The target is an Imm6 family immunity protein from Bacillus haynesii, or possibly one domain of it. Its binding site is mostly helical, with aliphatic and aromatic patches interspersed with charged side chains.

Target sequence: MDNIFLDNLKDEVKVGFVLTVAERVFSVISKDDERYPEGREALNKSWLWVESYAVTGDDLYELIDDNADFTGISEFAEEEEDLNIARLWSLLVDAVAYTSWEAYKKRKSKIFTTSVRGY

The starting minibinder has 64 residues, forming two helices joined by an acidic loop.

Starting sequence: MDIEEIILFLMVLLLVIMASIFNDDDDDDDDDDDDIERRMKKFLRRRIDRTLEALEELMRELAA

Modelled complex:
């Protein structure tokens, strides 16, 4: 049973599926919306983790929570008055939050098992 | 986007987030040193609660 690599792929596959859902949700948001660039950035950074681990879970988490106040796309979801639009932003927040959590867990696991190698 | 599609996506995200949190190491949860991990778990629990509230409202609207 060589599940070590398959287990890693399963995590990225789950995140990839969630991000595919998020991309469909984000496609409803107008490119003319002044908030569009922040949503695009959040999803792009999430995809960077899936593709190459180029960002950390902390980097992703900072896109949605800044310790004391809502930040970024979390603020858009909380402040939007149109419930249909607010729920779209909320789905994006959930997708990025899940990605940040999976990225954090994978890095924590790698540090434990590969600490001699790791930078 | 259709209301049924939004409900489906909320359910998917809810299940994935809950499974990830419950699949995590509940064996030793006295680990207070990971301040970032605790903040992320608390944030995700709040997301679960808000997602559940949204689902309940949407399902009532669909049933109406």
């Amino acid at each position: 049973m060589d599940n070590i690599f398959l287990d890693n792929l399963k995590d990225e596959v789950k995140v990839g599926f969630v991000l595919t859902v998020a991309e469909r949700v984000f496609s409803v948001i107008s490119k003319d919306d002044e908030r569009y660039p922040e949503g695009r950035e959040a999803l792009n950074k999430s995809w960077l983790w899936v593709e190459s681990y180029a960002v950390t879970g902390d980097d992703l988490y900072e896109l949605i929570d800044d310790n004391a106040d809502f930040t970024g796309i979390s603020e858009f979801a909380e402040e939007e008055e149109d419930l249909n639009i607010a729920r779209l932003w909320s789905l994006l927040v959930d997708a990025v939050a899940y990605t940040s959590w999976e990225a954090y867990k994978k890095r924590k696991s790698k540090i434990f098992t590969t600490s001699v190698r790791g930078y | 986007m259709d209301i049924e599609e939004i409900i489906l996506f909320l359910m998917v995200l809810l299940l994935v987030i809950m499974a990830s949190i419950f699949n995590d190491d509940d064996d030793d949860d006295d680990d207070d040193d990971d301040d970032i991990e605790r903040r992320m778990k608390k944030f995700l629990r709040r997301r679960i609660d808000r997602t559940l509230e949204a689902l309940e409202e949407l399902m009532r609207e669909l049933a109406a």

None of these binders has been made or tested, so all structures and binding effects are predictions. Each mutant is compared with the parent sequence, meaning the best design so far, and mutations always refer to the binder.

## Mutant 1: L44W

With L44W in helix 2, predicted affinity falls. Binder Leu44 lies against target Ala97 and Trp101, and tryptophan keeps these neighbours while reaching Tyr98. However, the binder shifts, and its Met1 leaves target Val25 and Val28. The large ring may fit only by displacing the binder.

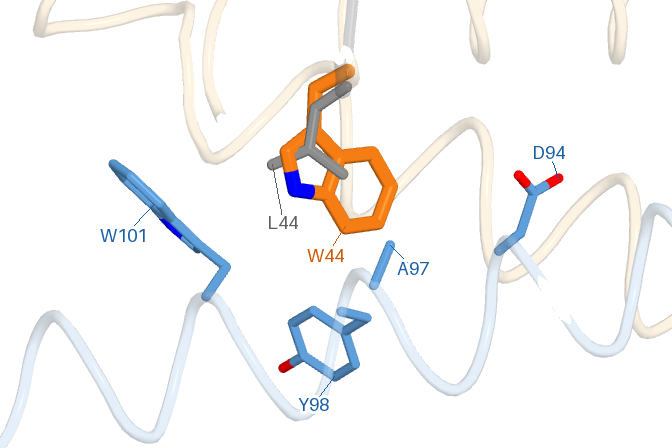
L44W near target Asp94, Ala97, Tyr98 and Trp101, with the old side chain gray, the new one orange and target residues blue. Each close-up shows one of several predicted models, with close polar atoms joined by dashes; the discussion ignores those that don't recur across predictions.

## Mutant 2: R47H

R47H in helix 2 makes the modelled interaction much weaker. Binder Arg47 hydrogen-bonds to target Ser90, rests against Val93 and forms a salt bridge with Asp94. Histidine is shorter and mostly neutral, so it probably cannot do the same, although the mutant has no reliable pose to inspect.

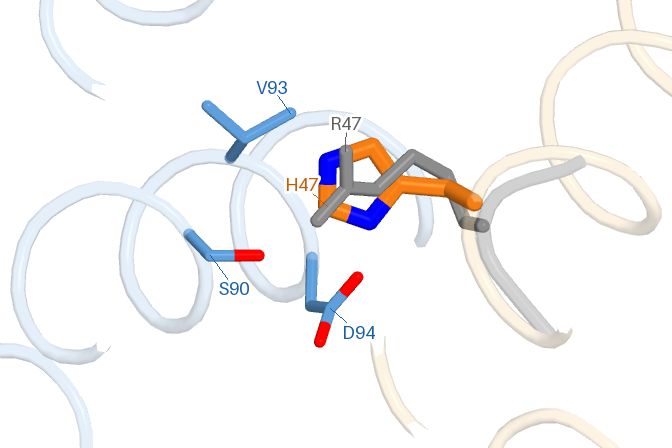
R47H with target Ser90, Val93 and Asp94.

## Mutant 3: M40V

M40V, also in helix 2, lowers predicted affinity. Like methionine, valine touches target Tyr61, Trp101 and Tyr104, but contacts elsewhere disappear, including that of binder Glu37 with target Tyr104. A short, branched side chain may fill this aromatic pocket less well than flexible methionine, and it is less suited to a helix.

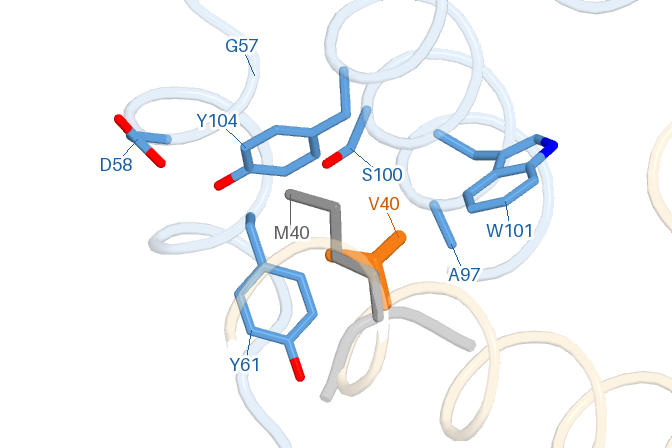
M40V among target Tyr61, Ala97, Ser100, Trp101 and Tyr104.

## Mutant 4: L58Q

After L58Q, near the end of helix 2, the modelled interaction gets weaker. Leucine packs against target Arg87, whereas glutamine hydrogen-bonds to it. The pose moves, and binder Phe9 loses target Val21 and Val25. The new hydrogen bond apparently does not make up for the lost nonpolar packing.

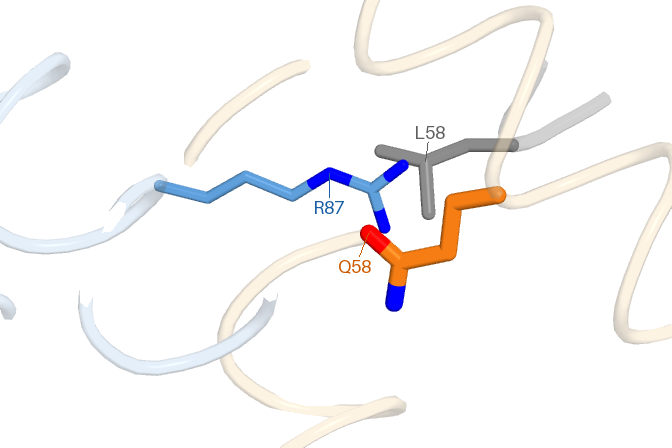
L58Q beside target Arg87.

## Mutant 5: M40F and T51S

When M40F and T51S are combined in helix 2, predicted affinity falls sharply, and the binder cannot be placed with confidence. Rigid phenylalanine may crowd the aromatic pocket that holds binder Met40, while serine may be worse at maintaining the hydrogen bond from binder Thr51 to target Asp94. Either mutation, or both, could be responsible.

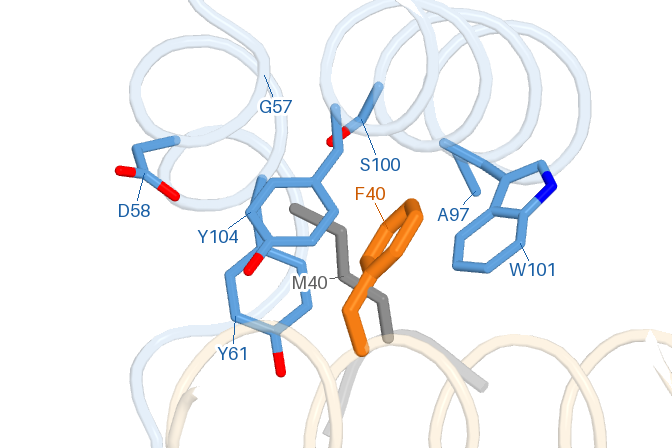
M40F among target Tyr61, Ala97, Ser100, Trp101 and Tyr104.

## Mutant 6: E37L and R47K

E37L and R47K, both in helix 2, leave the modelled interaction far weaker and the pose uncertain. Leucine cannot form the salt bridge that binder Glu37 makes with target Lys108. Lysine keeps the charge of binder Arg47 but lacks its branched hydrogen-bonding group. The result echoes R47H, though here the two effects cannot be separated.

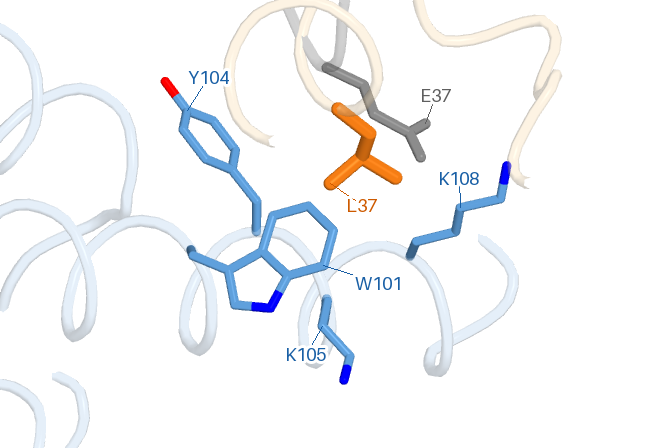
E37L with target Trp101, Tyr104, Lys105 and Lys108.

## Mutant 7: L10S and I36E

With L10S in helix 1 and I36E in helix 2, predicted affinity rises. Binder Leu10 rests on target Leu91, which serine only grazes. Binder Ile36 sits by target Asp58, whereas glutamate lies against Tyr104 and forms a salt bridge with Arg107. That charge pairing is a plausible benefit, but neither mutation is tried alone. Both enter the parent sequence.

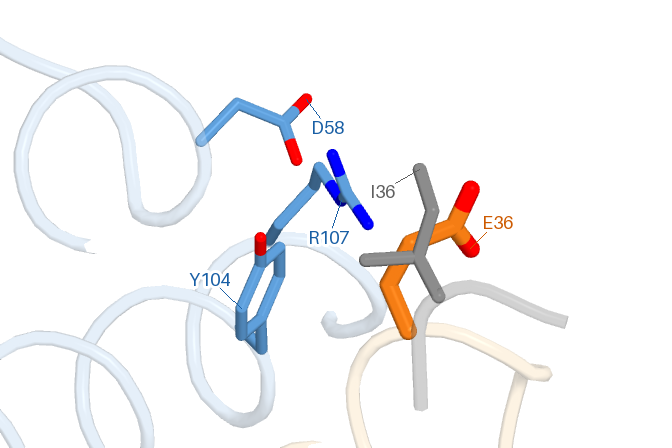
I36E with target Asp58, Tyr104 and Arg107.

## Mutant 8: E37M

E37M leaves predicted affinity about the same. Methionine gives up the salt bridge to target Lys108, but stays against Tyr104, Lys105 and Lys108 and adds Trp101. Extra packing may offset the lost charge pair. The parent sequence keeps its glutamate.

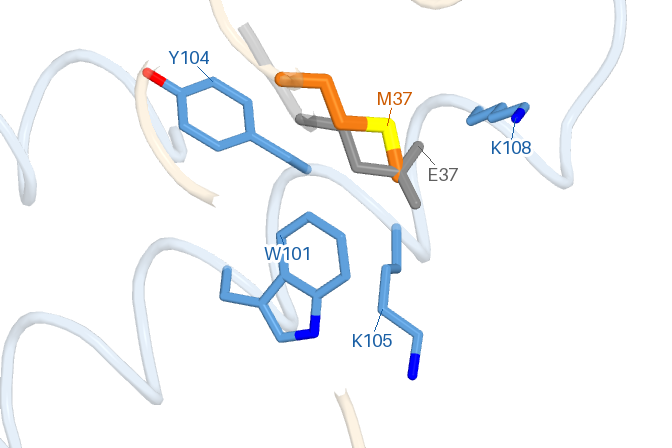
E37M with target Trp101, Tyr104, Lys105 and Lys108.

## Mutant 9: F9V and V16P

F9V and V16P in helix 1 make little difference to the modelled interaction. Valine retains target Val25 but loses phenylalanine's reach to Val21 and Arg24. Proline touches target Phe17 and Val18, as binder Val16 does. Proline usually disturbs a helix, and the contacts do not clearly explain this tolerance. Neither mutation is kept.

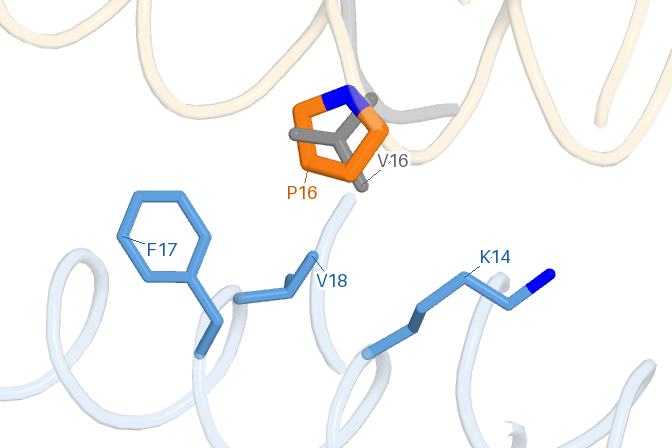
V16P near target Lys14, Phe17 and Val18.

## Mutant 10: I21A

I21A, late in helix 1, makes the modelled interaction much stronger. Both isoleucine and alanine touch target Trp101, but the binder settles into a different pose. Its Ile3 now meets target Val28, Asn84 and Leu88, taking over from binder Met1 and Ile6. Removing bulk beside the tryptophan probably lets the whole helix seat better. I21A joins the parent sequence.

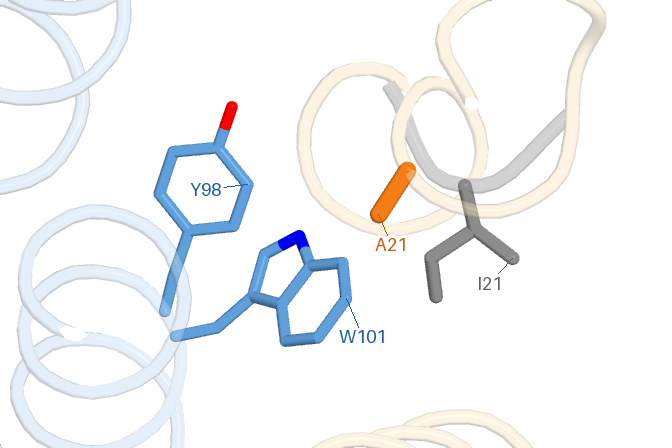
I21A beside target Tyr98 and Trp101.

## Mutant 11: K41S and L44Y

Pairing K41S with L44Y in helix 2 brings a steep fall in predicted affinity. Serine still touches target Trp101, and tyrosine keeps leucine's partners, target Ala97, Tyr98 and Trp101. Elsewhere, binder Ser20 loses its hydrogen bond to target Lys14, and binder Glu36 approaches the like-charged target Asp58. As with L44W, a large ring may strain the fit, though K41S could contribute.

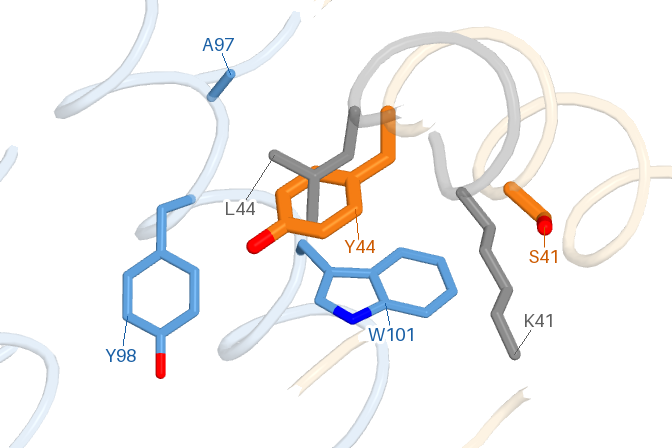
L44Y and K41S with target Ala97, Tyr98 and Trp101.

## Mutant 12: I17V

With I17V in helix 1, predicted affinity holds steady. Valine keeps isoleucine's contacts with target Lys14, Phe17, Val18 and Tyr98, suggesting that a slightly smaller branched side chain covers this patch adequately. The mutation is not carried forward.

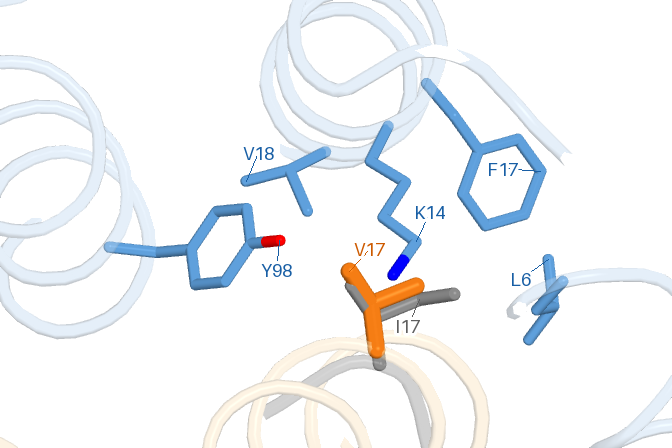
I17V among target Leu6, Lys14, Phe17, Val18 and Tyr98.

## Mutant 13: A21S and F43L

A21S in helix 1 and F43L in helix 2 together weaken the modelled interaction. Serine trades alanine's contact with target Trp101 for Tyr98 and a hydrogen bond to Glu102. Leucine keeps phenylalanine's neighbours, target Tyr61, Ile64 and Ala97, but may fill the space less fully. Binder Asp34 also loses a salt bridge to target Arg107. Each mutation's share is unknown.

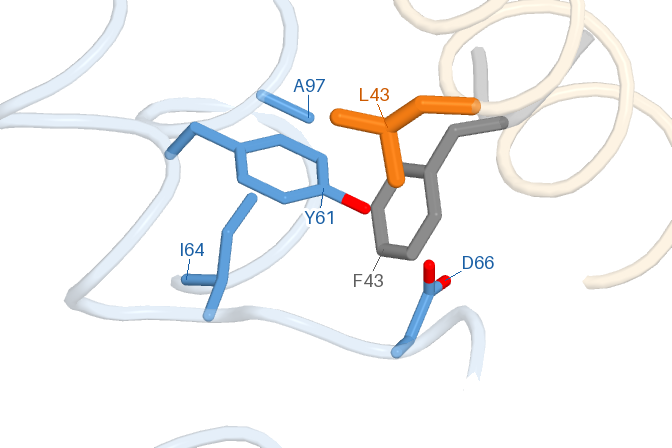
F43L with target Tyr61, Ile64, Asp66 and Ala97.

## Mutant 14: E37M

E37M, now made in the parent sequence carrying Ala21, has no clear effect on predicted affinity. Glutamate touches target Trp101 and pairs with Lys108, while methionine lies along Trp101, Tyr104, Lys105 and Lys108. Packing again seems to substitute for charge, and the parent sequence is unchanged.

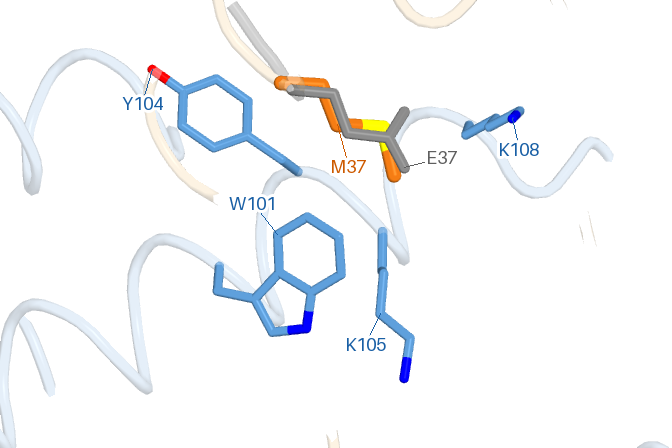
E37M beside target Trp101, Tyr104, Lys105 and Lys108.

## Mutant 15: M11Q

After M11Q in helix 1, the modelled interaction is about as strong as before. Methionine touches target Arg87 and Leu91, and glutamine retains only Leu91. The position may be exposed enough to accept a polar group of similar length. The mutation is not kept.

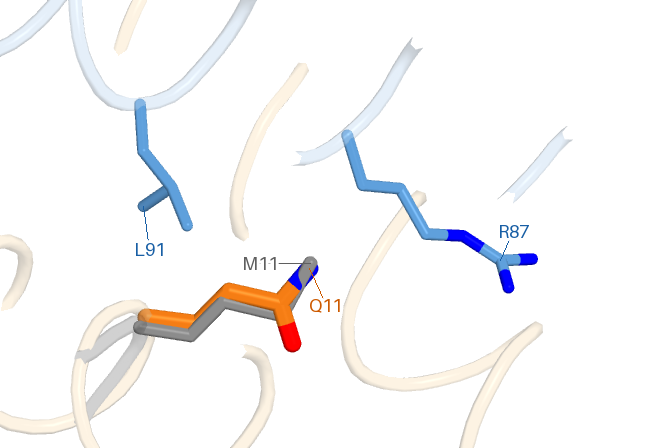
M11Q near target Arg87 and Leu91.

## Mutant 16: L14K and R50K

With L14K in helix 1 and R50K in helix 2, predicted affinity falls greatly, and no dependable pose emerges. Binder Leu14 sits among target Val18, Val21 and Leu91, where burying lysine's charge would probably be costly. Replacing binder Arg50 preserves the charge but might disturb its salt bridge to target Glu78. Chemistry points more to L14K, though no mutant isolates it.

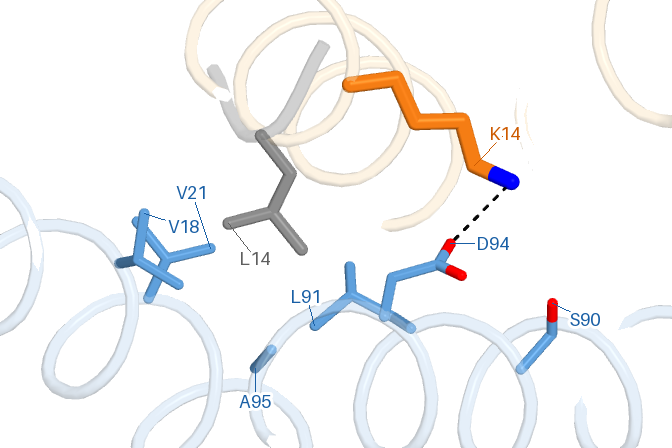
L14K among target Val18, Val21, Leu91, Asp94 and Ala95.

## Mutant 17: M18A and D26V

M18A in helix 1 and D26V in the loop make the modelled interaction much weaker. Binder Met18 lies across target Asp94 and Tyr98, while alanine scarcely reaches Tyr98. Neither aspartate nor valine at binder position 26 has a lasting target contact. Lost methionine packing is the simpler explanation, but an effect on the loop remains possible.

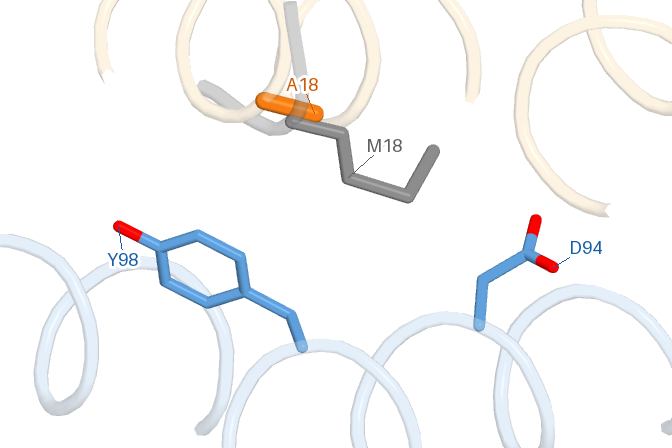
M18A beside target Asp94 and Tyr98.

## Mutant 18: D32G

The loop mutation D32G leaves predicted affinity essentially unchanged. Neither residue engages the target consistently, which may explain why losing a charge and adding flexibility matter little here. The parent sequence retains Asp32.

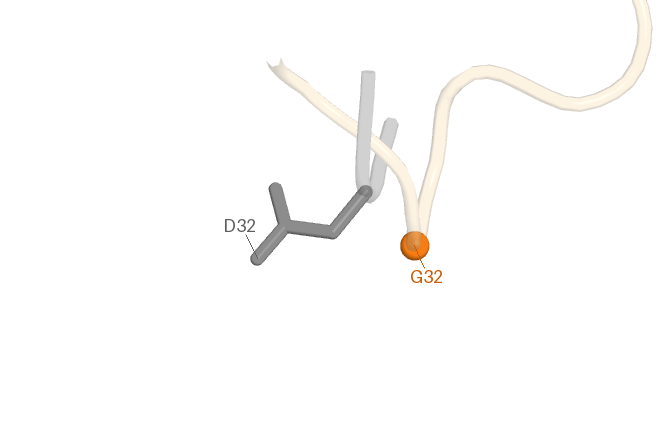
D32G, with the old binder laid onto the new pose and no target residue near enough to draw.

## Mutant 19: E57T

With E57T in helix 2, the modelled interaction stays much the same. Glutamate and threonine both merely brush target Arg87, so there seems to be little to lose in this pose. The mutation is not adopted.

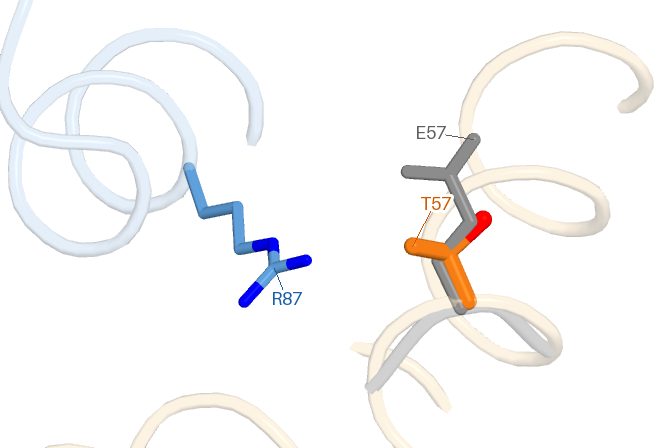
E57T near target Arg87.

## The resulting design

The best design is mutant 10, which carries L10S, I21A and I36E. Its predicted affinity is far higher than that of the starting design, and its interface is modelled with confidence.

Final sequence: MDIEEIILFSMVLLLVIMASAFNDDDDDDDDDDDDEERRMKKFLRRRIDRTLEALEELMRELAA

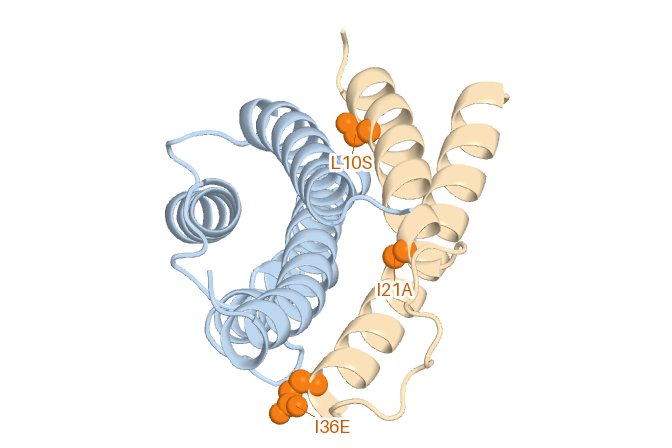
The final complex, with the target pale blue, the binder pale orange and the side chains changed by L10S, I21A and I36E as orange spheres.

## What this target wants from a binder

On helix 1, the predictions favor a nonpolar face. Binder Ile3, Ile6, Ile7, Leu13, Leu14, Ile17 and Met18 cover a strip running from target Val28 and Leu88 to Phe17 and Tyr98. The clearest gain comes from a small alanine at binder position 21, beside target Trp101. Paired mutations suggest avoiding a charge at position 14 or a truncated side chain at 18.

On helix 2, they favor closely fitting hydrophobic side chains, with binder Met40, Phe43 and Leu44 set among target Tyr61, Ala97 and Trp101. Valine at 40 and tryptophan at 44 lower predicted affinity, as do pairs that include phenylalanine at 40, leucine at 43 or tyrosine at 44. Further along, the preferred chemistry turns polar. Binder Arg47 engages target Ser90 and Asp94, and both mutants that replace it fare far worse. Binder Thr51 also hydrogen-bonds to target Asp94, and binder Arg50 pairs with target Glu78. At binder position 58, leucine is favored over glutamate against target Arg87.

Acidic binder residues face target Arg107 and Lys108 in the best model, but are probably best kept away from target Asp58. Binder positions 11, 17, 32, 37 and 57 accept the single substitutions tried, with no predicted gain. Overall, the predictions favor keeping Arg47, matching side-chain size to the available space, and avoiding extra bulk around target Trp101.